# Nanobody substitutions against a YgiT-type zinc finger protein

A proline on one of the target's strands sat at the heart of this site, surrounded by side chains from the binder's loops and framework. The target was a YgiT-type zinc finger protein from a Chloroflexota bacterium, and the binder was a 112-residue nanobody. All structures and changes in binding were computed, and none was checked by experiment.

Target sequence: MMDVEHQPPAVCPRCRCTVRPAMVRTDIWANDHLYIVEDVPAFICDGCLEQFYDDDVTDALRRLNEDGFLSIVPCREILVPVYSLAGEVQRARSSR

Starting nanobody: EVQLVESGGGLVQAGGSLRLSCVASGITVSTSFLAWYRQPPGNERDWVATIKKKRLLYADSVKGRFTVSRDNAKNTLYLQMNSLEPEDTATYYCWDLYNNIWGQGTLVTVSS

This is the structural model for those sequences.
Amino acid sequence: MMDVEHQPPAVCPRCRCTVRPAMVRTDIWANDHLYIVEDVPAFICDGCLEQFYDDDVTDALRRLNEDGFLSIVPCREILVPVYSLAGEVQRARSSR
Amino acid sequence: EVQLVESGGGLVQAGGSLRLSCVASGITVSTSFLAWYRQPPGNERDWVATIKKKRLLYADSVKGRFTVSRDNAKNTLYLQMNSLEPEDTATYYCWDLYNNIWGQGTLVTVSS
């Protein structure tokens, strides 16, 4: 059990394409906060854009998430506007 | 400090062979997430091959012709290129994904 290596697939199970290495970006919602993590090593499928992490990457992300990202300093912060769709469906129908 | 240095590039006739080396320092190649990429003249970098632990992956365009290996004692990653074609002409780079570090590249020119 503990000797089993958890490896990303060599071929995307949906697309059957060979996956390739890439640096990806992922967003994590934790405790009503949004965290964006860049430079995440992964395998990616060009067909469906699914991202596959190895165990070491998954463990690193889990550890950061468990302490609320307090162990590292953000490289930057961005302002993210938040919008409500309230009334906009009605408005779009009137403007057709 | 993580550093990757490629070597072994040069001019070779179509159908020939060449072995590229990527000497690493600041990391251990056997536990790293490493890849070979190439950049043909006037084009973007294309993935060639990957090694992660025992997992070896190759782009379709190089399968059966290129082989990735490593020498842990020399902390070196290799790319053996056989049956070379003119479209294999490119600058070849090794990439350490865990640290996001690229080597300087080594030029391979395949003449017809």
């Amino acid at each position: 059990m503990m000797d089993v290596e958890h490896q990303p697939p060599a071929v995307c199970p949906r697309c059957r394409c060979t996956v390739r290495p890439a640096m990806v970006r992922t967003d994590i919602w934790a405790n009503d906060h949004l965290y964006i993590v860049e430079d995440v090593p992964a395998f990616i499928c060009d067909g469906c854009l699914e991202q596959f992490y190895d165990d070491d990457v998954t463990d690193a992300l889990r550890r950061l998430n468990e302490d609320g990202f307090l162990s590292i300093v953000p490289c930057r912060e961005i302002l993210v506007p938040v919008y409500s769709l309230a009334g906009e469906v009605q408005r779009a129908r009137s403007s057709r | 400090e993580v550093q990757l240095v490629e070597s072994g590039g040069g001019l070779v006739q179509a159908g020939g062979s060449l072995r590229l080396s990527c000497v690493a320092s600041g990391i251990t190649v056997s536990t790293s997430f490493l890849a070979w990429y190439r950049q043909p003249p006037g084009n973007e970098r294309d993935w060639v091959a990957t090694i992660k632990k025992k997992r070896l992956l190759y782009a379709d365009s190089v399968k059966g012709r290129f082989t990735v290996s490593r020498d842990n004692a020399k902390n070196t990653l290799y790319l053996q290129m056989n049956s070379l074609e003119p479209e294999d002409t490119a600058t070849y780079y090794c990439w350490d994904l865990y640290n996001n570090i690229w080597g300087q590249g080594t030029l391979v020119t395949v003449s017809s």

Numbering runs sequentially along each chain and follows no antibody scheme. In the starting model, that proline, target P21, touched binder F33, Y37, W47, T50 and L97.

## Y98A

Y98A left the nanobody a far weaker binder in the prediction. In CDR3, Y98 had rested against target P41 and D54 and hydrogen-bonded to the aspartate. Alanine has neither ring nor hydroxyl, and the candidate could not be placed reliably on the target.

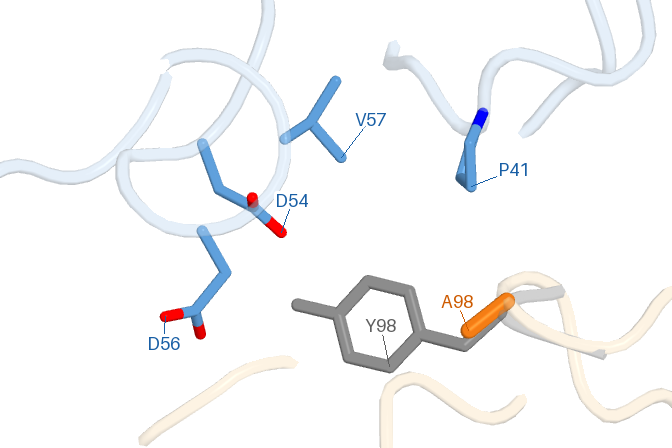
Y98A laid onto the earlier pose near target P41 and D54, with the old side chain gray, the new one orange and target residues blue. Each close-up shows one of several predicted models, with close polar atoms joined by dashes; the discussion ignores those that don't recur across predictions.

## K52L

Under K52L, predicted binding was better. The CDR2 lysine had formed a salt bridge with target D54. Leucine gave that up but still touched D54 and also reached target F43, suggesting that nonpolar packing was worth more here than the charge pair. K52L was carried forward.

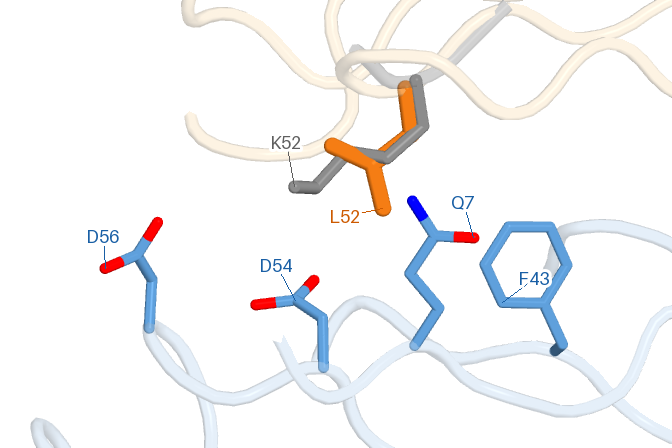
K52L beside target Q7, F43, D54 and D56.

## K54H/Y98I

All told, K54H/Y98I was predicted to bind far more weakly than the K52L design. Binder K54, in CDR2, had only grazed target Q7, whereas Y98 had met target P41, D54 and V57. Losing the tyrosine seemed the likelier cause, but no dependable pose emerged and the substitutions were not separated.

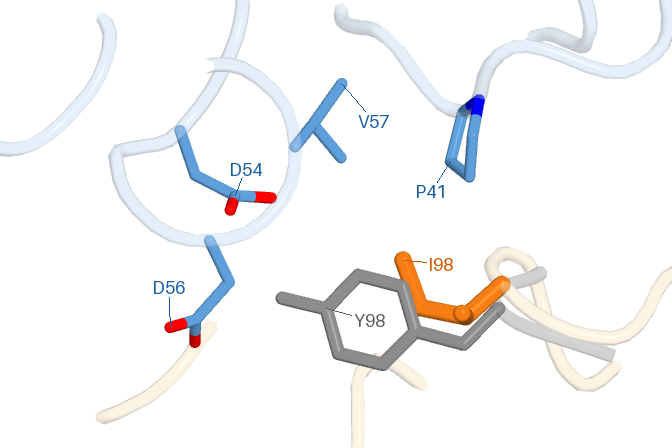
Y98I laid onto the earlier pose, near target P41, D54 and V57.

## T50V/Y98R

The T50V/Y98R candidate was expected to bind much less tightly than the best design so far. T50, in CDR2, had lain against target P21 and F43. Valine kept its size but lacked its hydroxyl, while arginine replaced the ring at 98 with a flexible, charged chain. Without a trustworthy complex, the loss could not be apportioned.

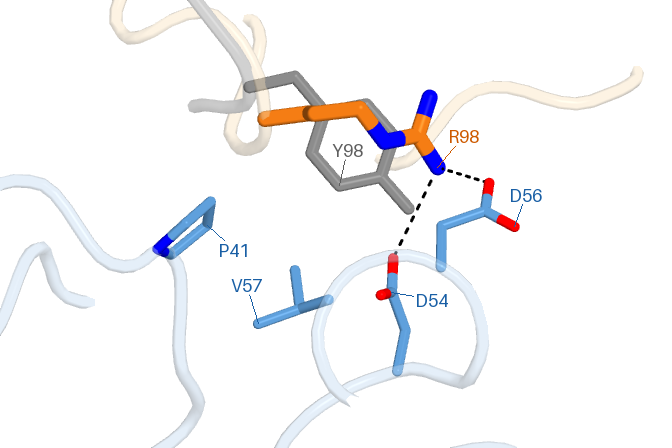
Y98R with target P41, D54, D56 and V57.

## R55K/N100V

The binder received R55K/N100V, and the computed outcome was a steep decline. R55, in CDR2, had hydrogen-bonded to the backbone of target P8 and touched A10, while N100, in CDR3, had met target M23. Lysine preserves charge but not arginine's reach, and valine lacks asparagine's amide. Either could have mattered, as the candidate's placement was uncertain.

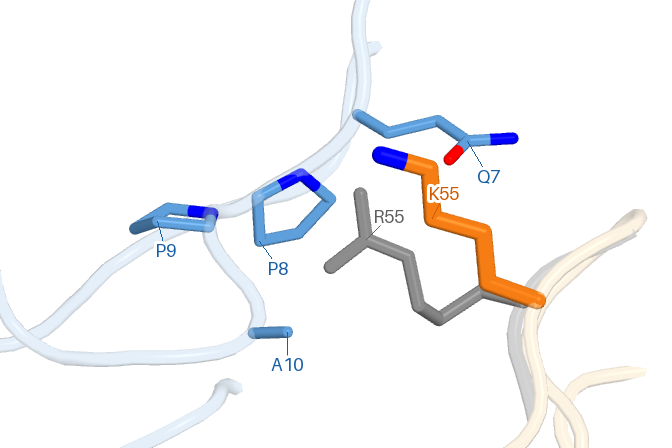
R55K laid onto the earlier pose, alongside target Q7, P8, P9 and A10.

## T50R

The substitution was T50R, and the modelled hold on the target became far looser. No convincing pose was found. The space that threonine occupied against target P21 and F43 was probably too tight and nonpolar for a long, charged side chain.

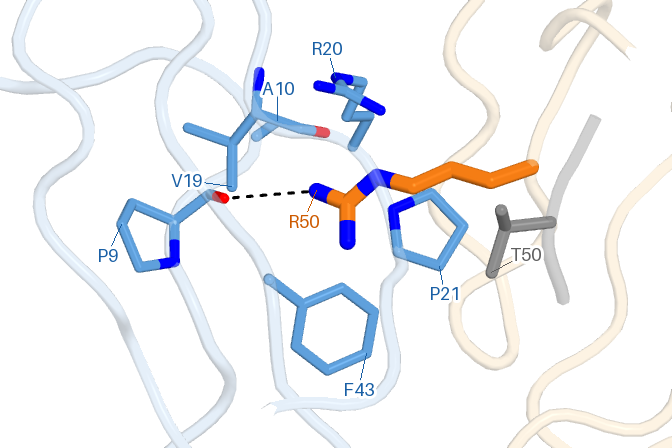
T50R among target A10, V19, R20, P21 and F43.

## F33L/W95E

F33L/W95E made the nanobody a much weaker predicted binder. F33, in CDR1, had spanned target P21, P41, A42 and F43, and W95, in CDR3, had covered target A22 and M23. Removing both aromatic groups plausibly stripped much of the packing from these strands, although no reliable structure showed it.

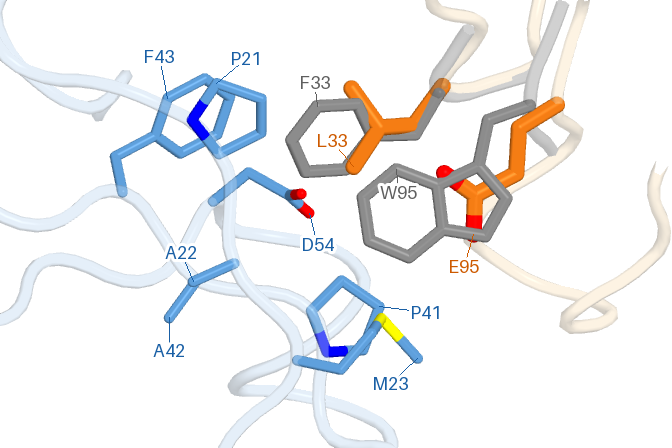
F33L/W95E with target P21, A22, M23, P41, A42 and F43.

## Y98F/N100H

Under Y98F/N100H, computed binding was far worse. Phenylalanine retained the ring at 98 but could not hydrogen-bond to target D54, and histidine added bulk where N100 had touched target M23. The result hinted that the hydroxyl mattered, but the second substitution and an unsettled pose left that open.

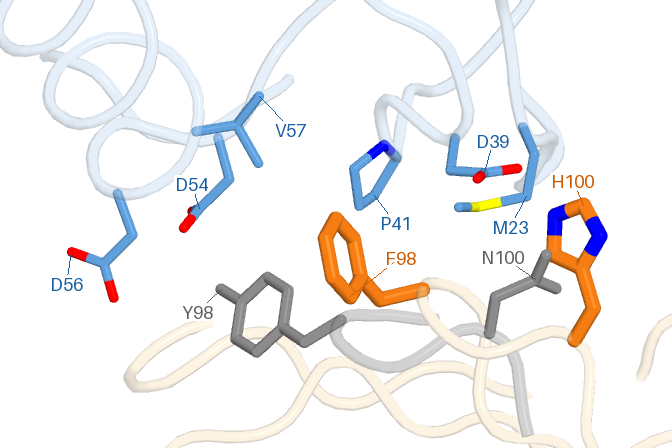
Y98F/N100H near target M23, D39, P41 and D54.

## R55F/Y98D

Overall, R55F/Y98D bound far more weakly in the model. F55 lay against target Q7, A10 and F43 but lost the hydrogen bond to the P8 backbone. D98 only brushed target P41, giving up tyrosine's contacts with target D54 and V57. Its negative charge may also have been unwelcome near the target's aspartates.

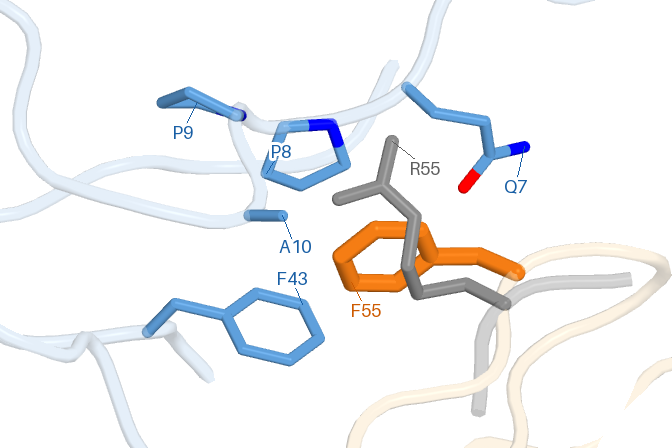
R55F beside target Q7, P8, A10 and F43.

## F33Y/Y98D

As a pair, F33Y/Y98D was expected to bind far less tightly than the best design so far, still the K52L design. It added a hydroxyl at the largely nonpolar patch around target P41 and F43 and again put an acid at 98. The complex was too uncertain to interpret, so the effect of F33Y itself remained unknown.

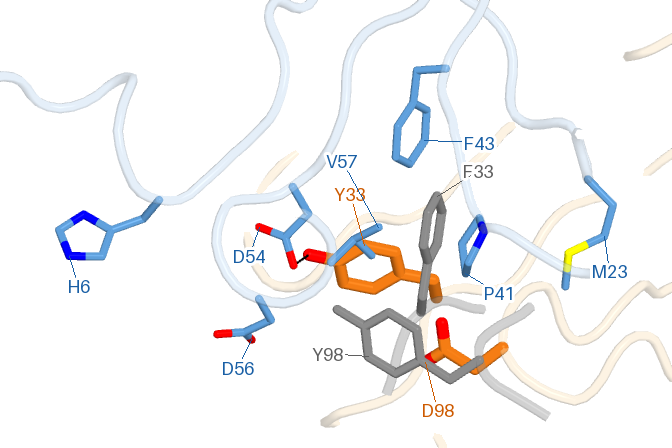
F33Y/Y98D with target M23, P41, F43, D54 and V57.

## K54D/L57N

CDR2 received K54D/L57N, and the predicted outcome was an improvement. L57 had leaned on target A10 and F43, whereas N57 hydrogen-bonded to the backbone of target V19. An amide suits an exposed strand backbone, which may explain the gain. The binder's new D54 made no lasting contact, though an effect of the charge reversal could not be excluded. Both substitutions were carried forward with K52L.

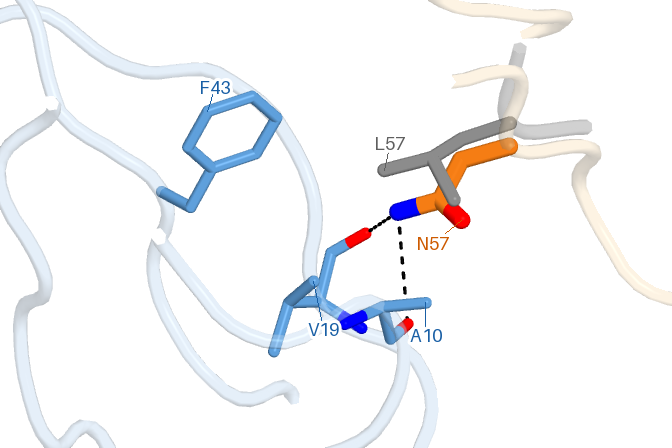
L57N with target A10, V19 and F43.

## T50G/Y98R

With T50G/Y98R, the modelled hold was far looser than that of K52L/K54D/L57N. G50 lost threonine's packing against target P21 and F43, and R98 exchanged tyrosine's contacts for salt bridges with target D54 and D56. Binder F33 also slipped off target P21 and P41. The new charge pairs apparently could not offset the disturbed packing.

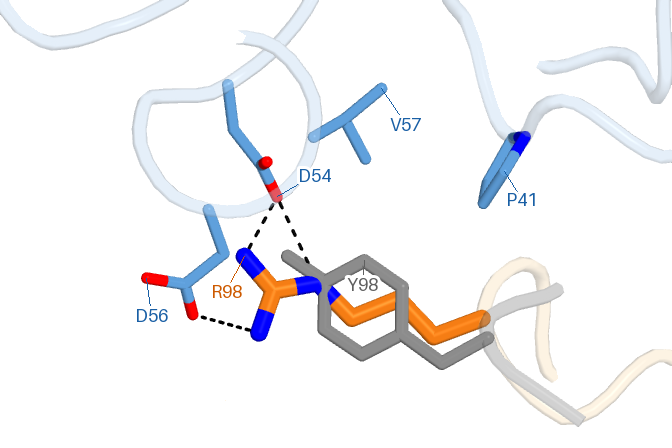
Y98R near target P41, D54, D56 and V57.

## L56T

L56T left the nanobody about as good a binder in the prediction. Neither side chain at this CDR2 position touched the target consistently, which fitted the neutral result. The substitution was not kept.

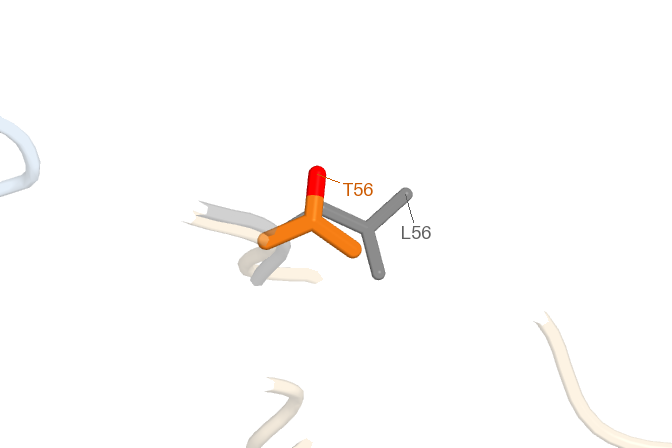
L56T, with no target residue close enough to be drawn.

## F33I/L52W

Under F33I/L52W, predicted binding was much worse. Of phenylalanine's target partners, I33 retained only F43. W52 left target F43 and reached Q7 and P8, while still touching target D54. The candidate also lost a salt bridge between binder K53 and target D56 that was present in the best design so far.

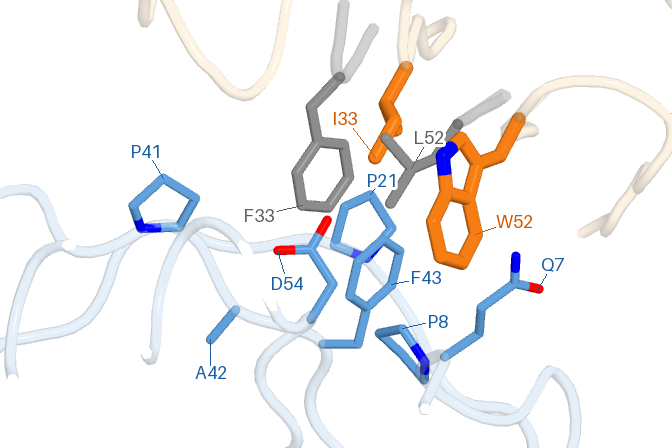
F33I/L52W among target Q7, P8, P21, F43 and D54.

## F33I

All told, F33I alone was computed to bind far more weakly, so this loss did not require L52W. Isoleucine again touched only target F43, binder T50 lost that residue, and the bridge from K53 to target D56 disappeared. Binder N57, W95 and L97 gained contacts without rescuing the candidate. A branched side chain seemed a poor replacement for a broad, flat ring.

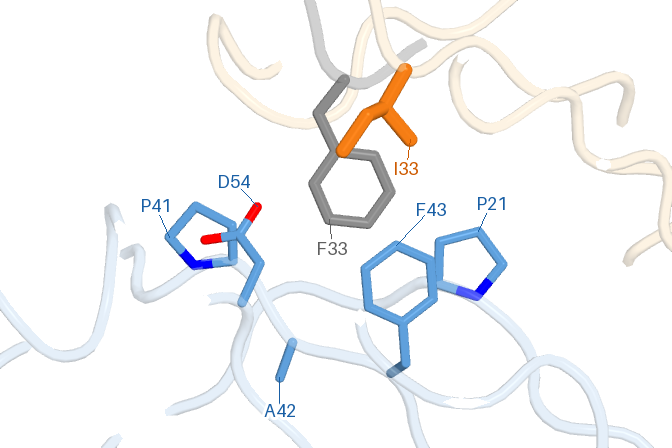
F33I with target P21, P41, A42 and F43.

## A35V/W95P

The A35V/W95P candidate was expected to bind less tightly than the best design so far. V35, in CDR1, pressed against target P21, which alanine had scarcely reached, but binder T50 and L97 lost their contact with it. P95 gave up tryptophan's cover of target A22 and M23. Crowding by valine, loss of the indole or proline's backbone constraint could each have contributed.

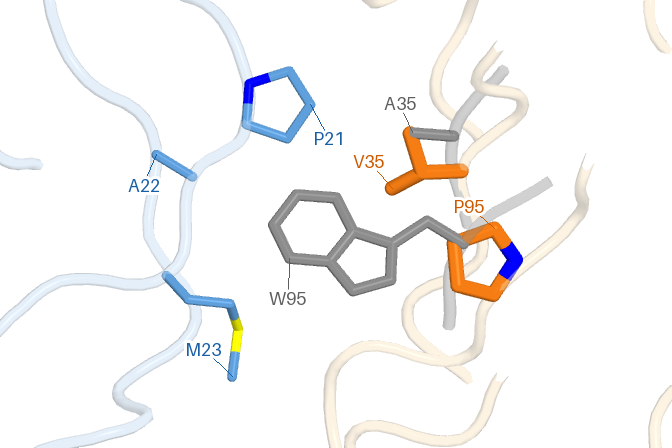
A35V/W95P beside target P21, A22 and M23.

## L52W/L97Y

The binder received L52W/L97Y, and predicted binding declined sharply. L52 had met target F43 and D54, and L97, in CDR3, had fitted against target P21, M23 and P41. Larger aromatic groups may have overfilled these spaces, but no credible pose was available to confirm that or implicate either one.

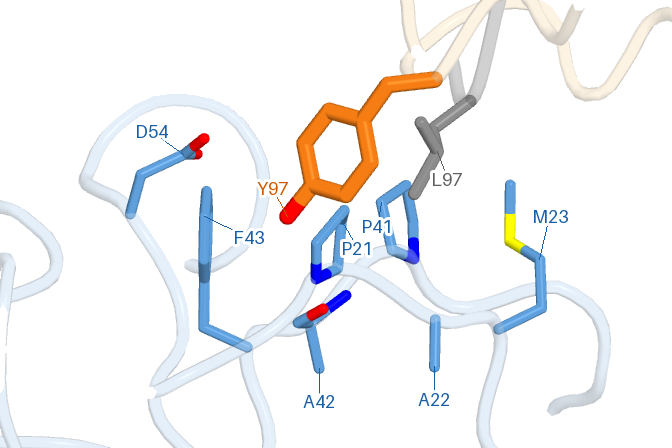
L97Y near target P21, M23, P41 and F43.

## F33L/R55E

The substitutions were F33L/R55E, and the computed hold was looser. L33 touched only target F43, E55 lost arginine's contacts with target Q7 and P8, and binder L52 came off F43. The contacts did not explain why this decline was milder than that of F33I.

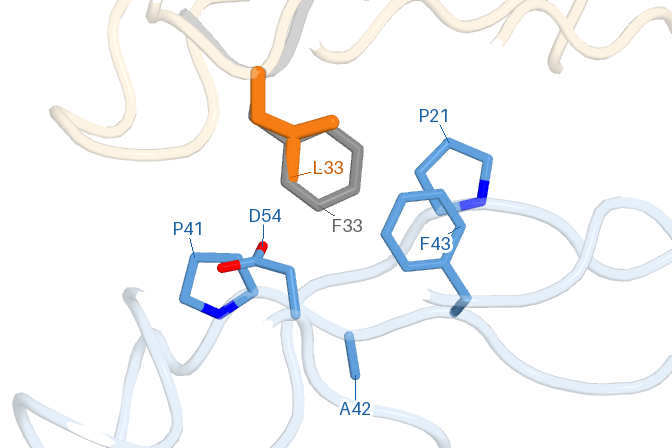
F33L with target P21, P41, A42 and F43.

## K52L/K54D/L57N

The best design overall carried K52L/K54D/L57N. It was predicted to bind far better than the starting nanobody, with moderate confidence in the modelled interface.

Final nanobody: EVQLVESGGGLVQAGGSLRLSCVASGITVSTSFLAWYRQPPGNERDWVATILKDRLNYADSVKGRFTVSRDNAKNTLYLQMNSLEPEDTATYYCWDLYNNIWGQGTLVTVSS

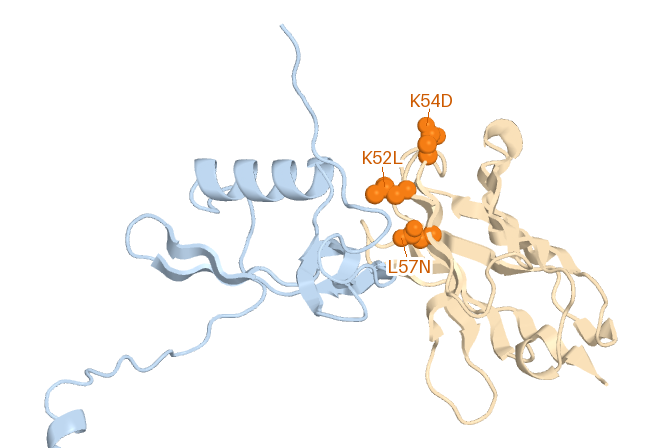
The whole final complex, with the target pale blue, the binder pale orange and the K52L, K54D and L57N side chains as orange spheres.

The predictions favored broad, mostly nonpolar cover of the target's strands around P21, M23, P41 and F43. On the binder, that meant phenylalanine at 33, a compact threonine at 50 and leucine in place of lysine at 52. W95 and L97 extended this cover, although they were changed only in pairs, and framework Y37 and W47 contributed contacts that were never tested.

Around that core, the favored designs kept tyrosine at 98, which both packed against the target and hydrogen-bonded to its D54. In the best design, binder R55 and N57 bonded to the target backbone at P8 and V19, and K53 paired with target D56. Binder positions 54 and 56 made no lasting contact.

The predictions argued most directly against alanine at 98, arginine at 50 and isoleucine at 33. Every candidate that replaced F33 or Y98 fared worse, even one that gained salt bridges, so the computed results favored keeping both aromatic residues and refining the CDR2 contacts around them.